Biochemist: Which surface of the target does this nanobody cover?

Structural biologist: The target is TsaE, a tRNA threonylcarbamoyladenosine biosynthesis protein from Rhodopirellula. The binder lies across its N-terminal strand, nearby loops and the C-terminal helix. All structures and outcomes here come from model predictions rather than experiments.

Biochemist: Here are the sequences, each numbered sequentially, with no antibody numbering scheme.

Target: MNLVTLDQVDLKTLARLADAFVREPIAFPVCFAVTGTLGAGKTRWAQELARAMGLDASEVTSPTFTLLRTYHAQHHTLHHVDAYRVGDEDEWWELGLEECYQEPNAWTVIEWADRFAEAMPPDAIWMQIDIQADLPDSGTREIRFRCEDPERWNWVERVLQSLRSTE

Starting nanobody: EVQLAESGGGLVEPGGSLRLSCAASGRDISYIRMGWGRQAPGKQRELVATINELGNTYYVDSVKGRFTISRDNAKNTVYLQMNSLKPEDTAVYYCNAKNPINPRLSEDSWGQGTQVTVSS

Here is the predicted structure of the unmutated complex.
């Protein structure tokens, strides 16, 4: 099973994670399908990726009303999608995300992705972000990664291993 | 599954120090959030210090600044350095390993414990 849980993730750790993903060279488009409880940090993931790509993270806000926003960095294009207000599958397909997935330097972050789980790319990297229940005063999160695609999964594993080695 | 063996407990005067060790076997702890809990007589066990797979630490307020958790992944071992010990730190101390696959649905692993007694 291509699944791993990262415990006790604070903002510093989330930033390190985003840096590690952006730093590792890849030749395929990336989709992060983000789920989890309200207020758990779904938009923060997009913001940290944007910062790691050299964008102004403070300008990356949830696109709930516009549904899709696109940001152009020096070496990446970041598409940020909020599925919360998408009404049905027809509206989903009208966003044109299939074209977004075709560019090797294009990364897509989809908040509330579980609303349209069957419409997600089969190679999407799922991130479930929840408040760390057994450390309620810590301000940390639990992040559960899963991915069915072996190439993207190998990338996830390399990234996580690189962070474990920094002692 | 992981097996945890604590050591380093003992009797110490107030203000003294102890270093607890937890030797893990059966699994590589570099992928696992580790921690220390303690249980005083008549009380429930509580986590007091944790360190995740990436080295991020958390301490409860009652030990912050006095206790330091660390890990040595090459030795598959976790440590708790306890300084400025107080009588209220008296407890059995347990090593903790969180289930890395589904920590919300599975119970943590705990060691057998080591006694720490702080008395004048």
């Amino acid at each position: 099973m291509n699944l791993v849980t990262l415990d006790q993730v604070d903002l510093k750790t989330l930033a390190r994670l985003a840096d590690a993903f952006v730093r590792e060279p890849i030749a395929f488009p990336v989709c992060f399908a983000v789920t989890g409880t309200l207020g758990a940090g779904k938009t923060r993931w997009a913001q940290e990726l944007a910062r790691a790509m050299g964008l102004d993270a403070s300008e990356v806000t949830s696109p709930t009303f516009t549904l899709l926003r696109t940001y152009h960095a020096q070496h990446h294009t970041l598409h940020h999608v909020d599925a919360y207000r998408v009404g049905d599958e027809d509206e989903w397909w009208e966003l044109g995300l299939e074209e977004c997935y075709q560019e090797p330097n294009a990364w897509t972050v989809i908040e509330w992705a579980d609303r349209f789980a069957e419409a997600m790319p089969p190679d999407a990297i799922w991130m479930q972000i929840d408040i760390q229940a057994d450390l309620p005063d810590s301000g940390t999160r639990e992040i559960r990664f899963r991915c069915e695609d072996p190439e993207r999964w190998n990338w996830v594993e390399r990234v996580l291993q690189s962070l474990r080695s920094t002692e | 599954e992981v097996q945890l063996a604590e050591s380093g407990g003992g009797l110490v005067e107030p203000g003294g120090s102890l270093r607890l060790s937890c030797a893990a076997s059966g699994r590589d702890i570099s992928y696992i959030r580790m921690g220390w809990g303690r249980q005083a007589p008549g009380k429930q066990r509580e986590l007091v210090a944790t360190i995740n797979e990436l080295g991020n630490t958390y301490y409860v307020d009652s030990v912050k600044g006095r206790f330091t958790i660390s890990r040595d992944n090459a030795k598959n071992t976790v440590y708790l350095q306890m300084n400025s010990l107080k009588p209220e730190d008296t407890a059995v101390y347990y090593c903790n390993a969180k289930n890395p696959i589904n920590p919300r649905l599975s119970e943590d692993s705990w060691g057998q414990g080591t006694q720490v007694t702080v008395s004048s």

What does S30W do in the binder's CDR1?

Structural biologist: It is predicted to be damaging. S30 only grazes target R164, and with tryptophan the model cannot place the binder reliably. The large ring may not fit beside the helix.

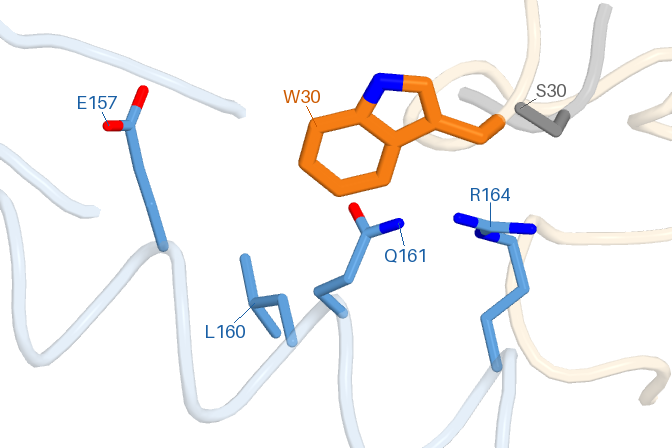
S30W near target E157, L160, Q161 and R164, with the old side chain gray, the new one orange and target residues blue. Throughout, dashed lines are the polar contacts of just the one model drawn; the text counts only contacts that most of the models share.

Biochemist: And E53N, in CDR2?

Structural biologist: This mutant underperforms the starting design in silico. E53 rests against target L6, whereas the shorter asparagine only brushes L6 and R164. Losing that packing may be the cost.

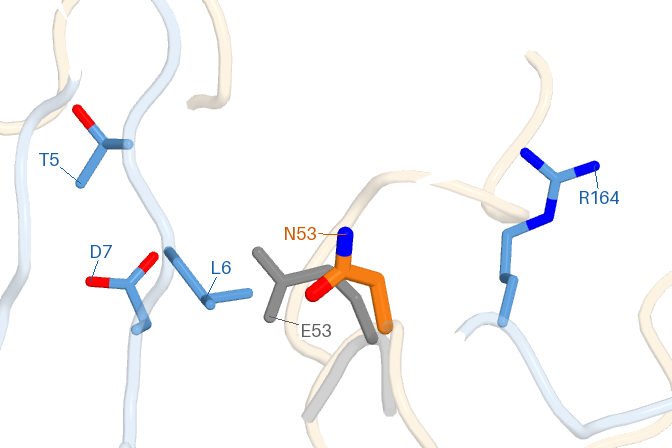
E53N with target T5, L6, D7 and R164.

Biochemist: What about E53V together with N56D, both in CDR2?

Structural biologist: The pair brings a predicted gain and becomes the current lead. V53 also makes only glancing contact with target L6 and R164. D56 keeps the hydrogen bond from its backbone to target Q8, but trades the asparagine's bonds to D10 and the Q8 backbone for one to T13. Binder K98 switches its salt bridge from target D134 to E142, and binder P100 loses a backbone bond to T5. Neither change can be credited alone.

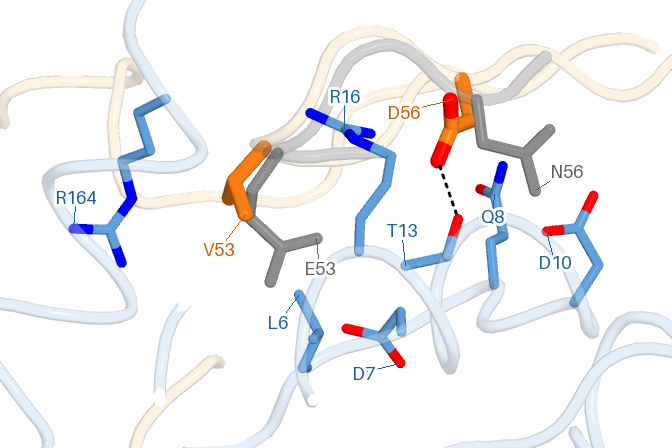
E53V and N56D with target L6, Q8, D10, T13, R16 and R164.

Biochemist: How does N102G fare in CDR3?

Structural biologist: The modelled interaction gets stronger, so glycine is kept. N102 has no stable partner, while the G102 backbone hydrogen-bonds to target R144. Binder Y31 now meets target V4, binder R33 and K98 form salt bridges with D7 and D134 respectively, and binder D108 no longer sits by the like-charged D134. Glycine's flexibility probably lets the loop settle.

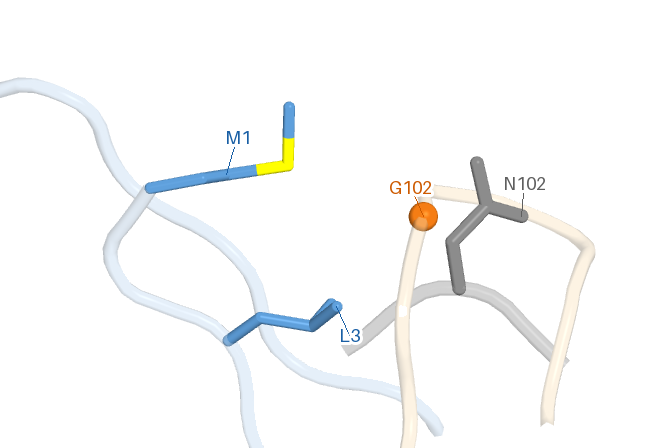
N102G near target M1 and L3, with the old binder overlaid on the new pose.

Biochemist: What happens with L54F in CDR2?

Structural biologist: It is inferior to the current lead by the score. L54 nestles among target L6, L160 and L163. Phenylalanine keeps L6 and L163 but exchanges L160 for T13. The binder also loses its S30 bond to R164, Y31 contact with V4 and R33 salt bridge to D7, suggesting that the ring shifts it.

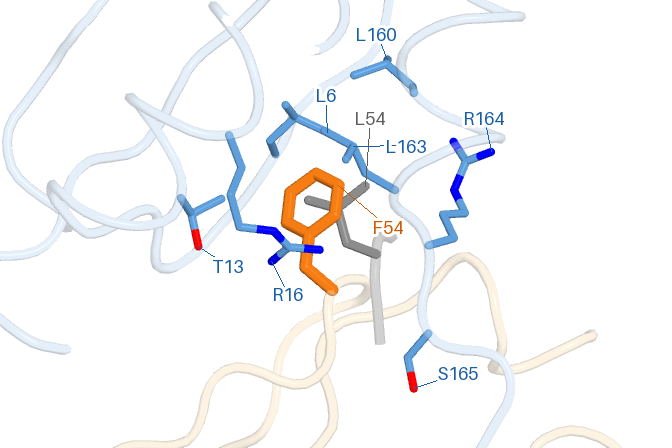
L54F with target L6, T13, R16, L160, L163 and R164.

Biochemist: And N52G, in the same loop?

Structural biologist: That is a large predicted loss. N52 lies against target D7 and hydrogen-bonds to its backbone; with glycine, no dependable binding arrangement emerges. The amide likely anchors CDR2, and glycine may also loosen the loop.

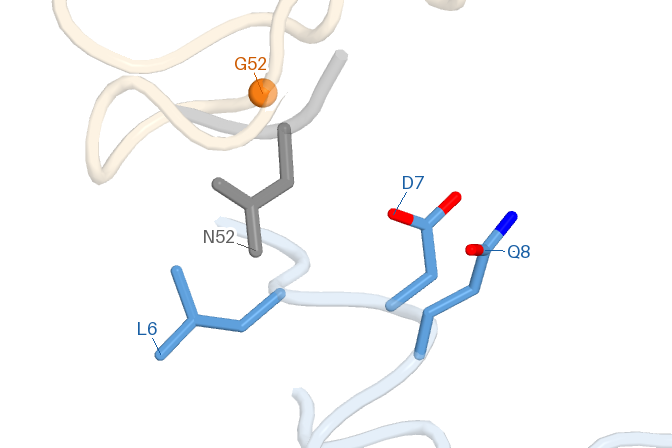
N52G with target L6, D7 and Q8.

Biochemist: What does R104Y do in CDR3?

Structural biologist: It is predicted to be tolerated, about level with the current lead, which stays. Both side chains lean on target Q128, but tyrosine gives up arginine's salt bridge to D114. That charge pair appears dispensable.

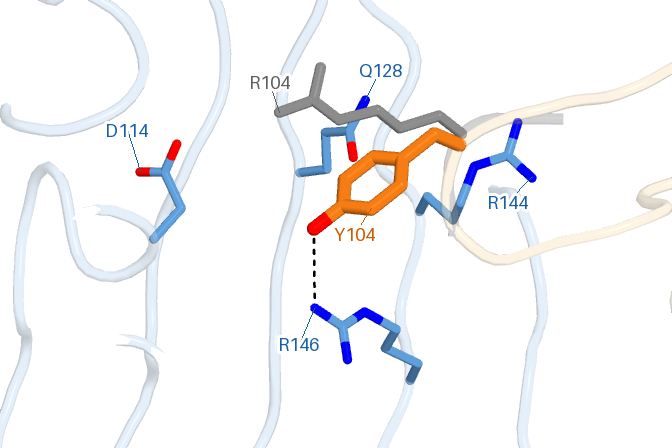
R104Y with target D114, Q128, R144 and R146.

Biochemist: How about G102E?

Structural biologist: The modelled interaction gets weaker. Glycine's backbone bond to target R144 disappears, and glutamate merely skims L3 and R144, forming no salt bridge. Binder S30, Y31 and R33 lose contacts too. The loop seems to accommodate this side chain poorly.

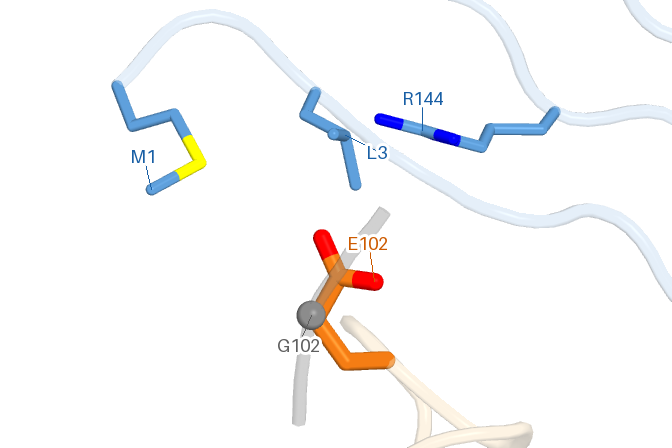
G102E with target M1, L3 and R144, the old binder overlaid on the new pose.

Biochemist: And L54I?

Structural biologist: This mutant outperforms the current lead in silico and replaces it. Isoleucine touches the same target leucines, L6, L160 and L163, while binder V53 gains contact with V4 and binder P100 with R144. Branching nearer the backbone may seat the loop more snugly.

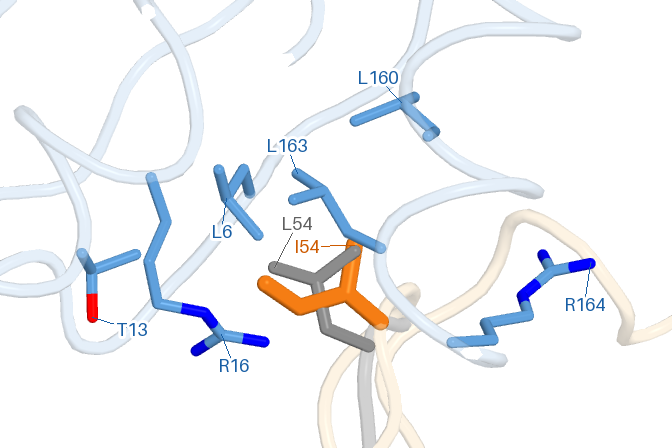
L54I with target L6, T13, R16, L160, L163 and R164.

Biochemist: What comes of Y58R in CDR2 combined with P103A in CDR3?

Structural biologist: Together they give a predicted loss. R58 lies against target L135 as tyrosine does. A103 loses proline's backbone bond to target R144 and only grazes A133 and D134. Binder G102 and P100 also let go of R144, and P100 leaves V4. Proline may hold CDR3 in shape, but the two changes cannot be separated here.

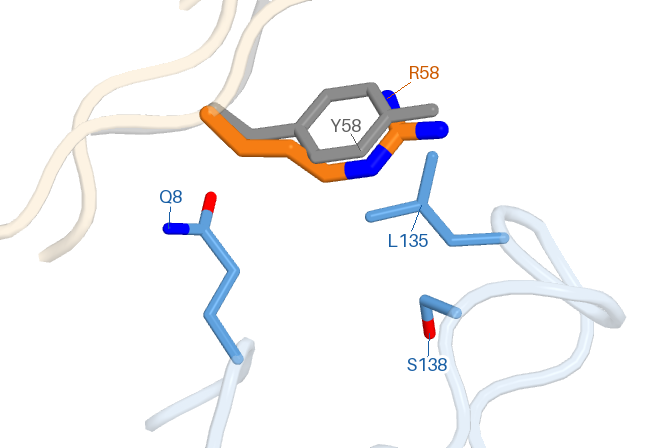
Y58R with target Q8, L135 and S138.

Biochemist: What about I54G?

Structural biologist: It is far inferior by the score. Glycine removes the side chain that fills the space among target L6, L160 and L163, and the binder's placement becomes uncertain. That hydrophobic contact looks central.

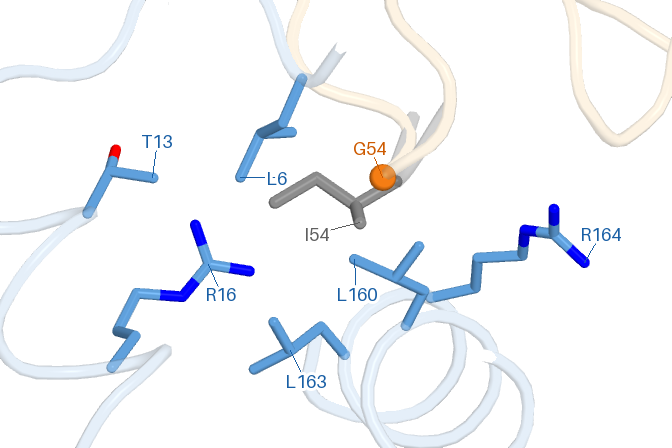
I54G overlaid on the earlier design's pose, with target L6, T13, R16, L160, L163 and R164.

Biochemist: How does G102L do?

Structural biologist: It underperforms in silico. Leucine hardly reaches target R144, and the backbone bond is gone. Binder P100 leaves target L3 and V4, and new contacts from binder L47 and T50 apparently fail to compensate. Asparagine, glutamate and leucine all trail glycine, suggesting a need for flexibility or minimal bulk.

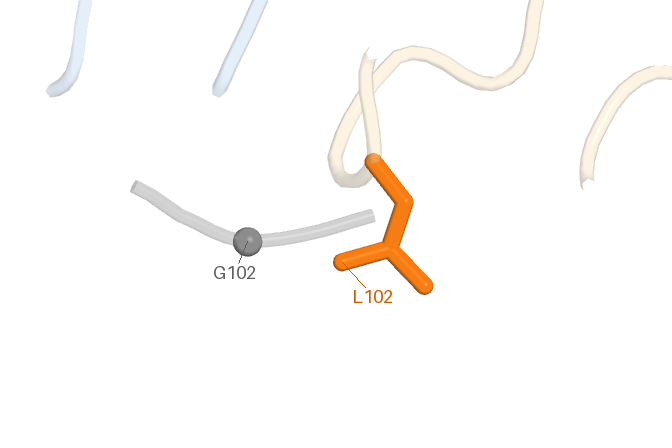
G102L with the old binder overlaid on the new pose and no target residue close enough to draw.

Biochemist: And Y31F, in CDR1?

Structural biologist: It is predicted to be advantageous and joins the current lead. The ring keeps its contacts with target V4, E157 and L160 and adds Q161. Without the hydroxyl, it may fit this partly hydrophobic surface more closely.

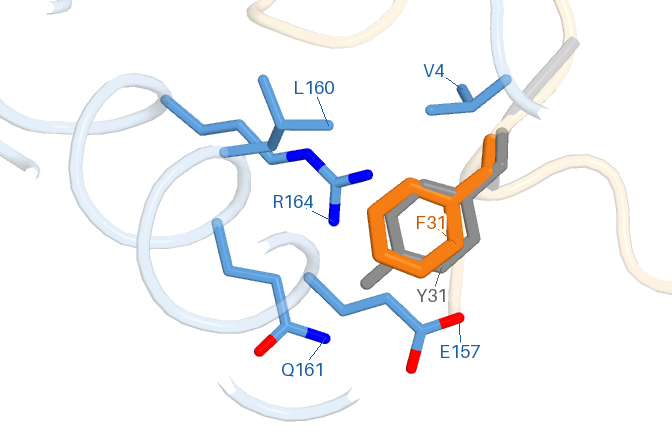
Y31F with target V4, E157, L160, Q161 and R164.

Biochemist: What does T50V do in CDR2?

Structural biologist: The modelled interaction is essentially unchanged, so threonine stays. T50 lightly brushes target Q8 and L135, while the similarly sized, nonpolar valine sits against L135. That closer contact brings no evident benefit.

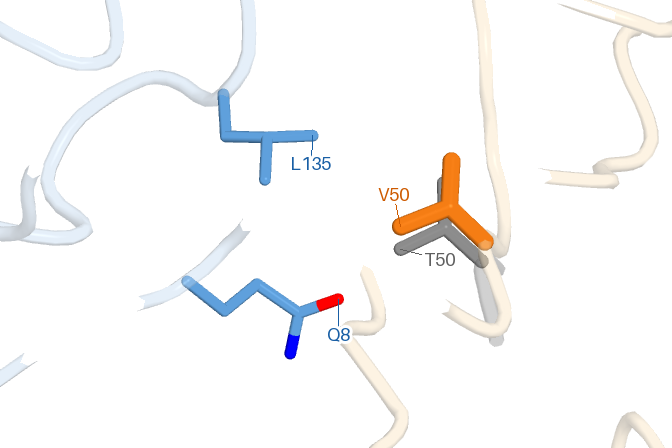
T50V with target Q8 and L135.

Biochemist: And S106R, in CDR3?

Structural biologist: The prediction is a loss. S106 hydrogen-bonds to target R144. Arginine reaches T5 and forms salt bridges with D7 and E142, but brings its positive charge close to R144. Although binder R104 gains a backbone bond to R144, P100 and G102 lose their hold on it. Repulsion and loop rearrangement plausibly outweigh the new bridges.

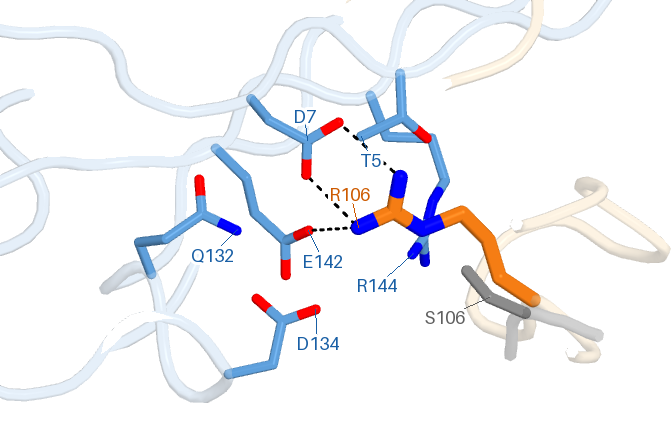
S106R with target T5, D7, D134, E142 and R144.

Biochemist: Which design comes out best overall?

Structural biologist: The one carrying Y31F, E53V, L54I, N56D and N102G. It is far superior to the start by the score, with a confidently predicted interface.

Final nanobody: EVQLAESGGGLVEPGGSLRLSCAASGRDISFIRMGWGRQAPGKQRELVATINVIGDTYYVDSVKGRFTISRDNAKNTVYLQMNSLKPEDTAVYYCNAKNPIGPRLSEDSWGQGTQVTVSS

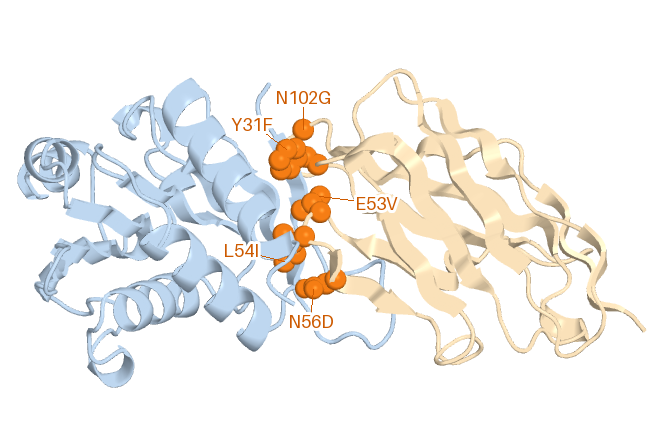
The final complex, with the target pale blue, the binder pale orange and side chains that differ from the start as orange spheres.

Biochemist: So what does this target want from a binder?

Structural biologist: The predictions favor a branched aliphatic residue at binder position 54, preferably isoleucine, among target L6, L160 and L163, and phenylalanine at 31 against V4 and the C-terminal helix. They favor asparagine at 52 to bond with the target's D7 backbone. V53 and D56 are supported only as a pair, with D56 ending up salt-bridged to target R16. Binder R33 and K98 supply positive charge to the acidic patch at D7 and D134.

In CDR3, they favor glycine at 102 and the small, polar serine at 106, in a loop that wraps target R144 with backbone hydrogen bonds. Positions 50 and 104 look more forgiving. They disfavor glycine at 52 or 54, tryptophan at 30, phenylalanine at 54, asparagine at 53, larger residues at 102, arginine at 106, and Y58R combined with P103A.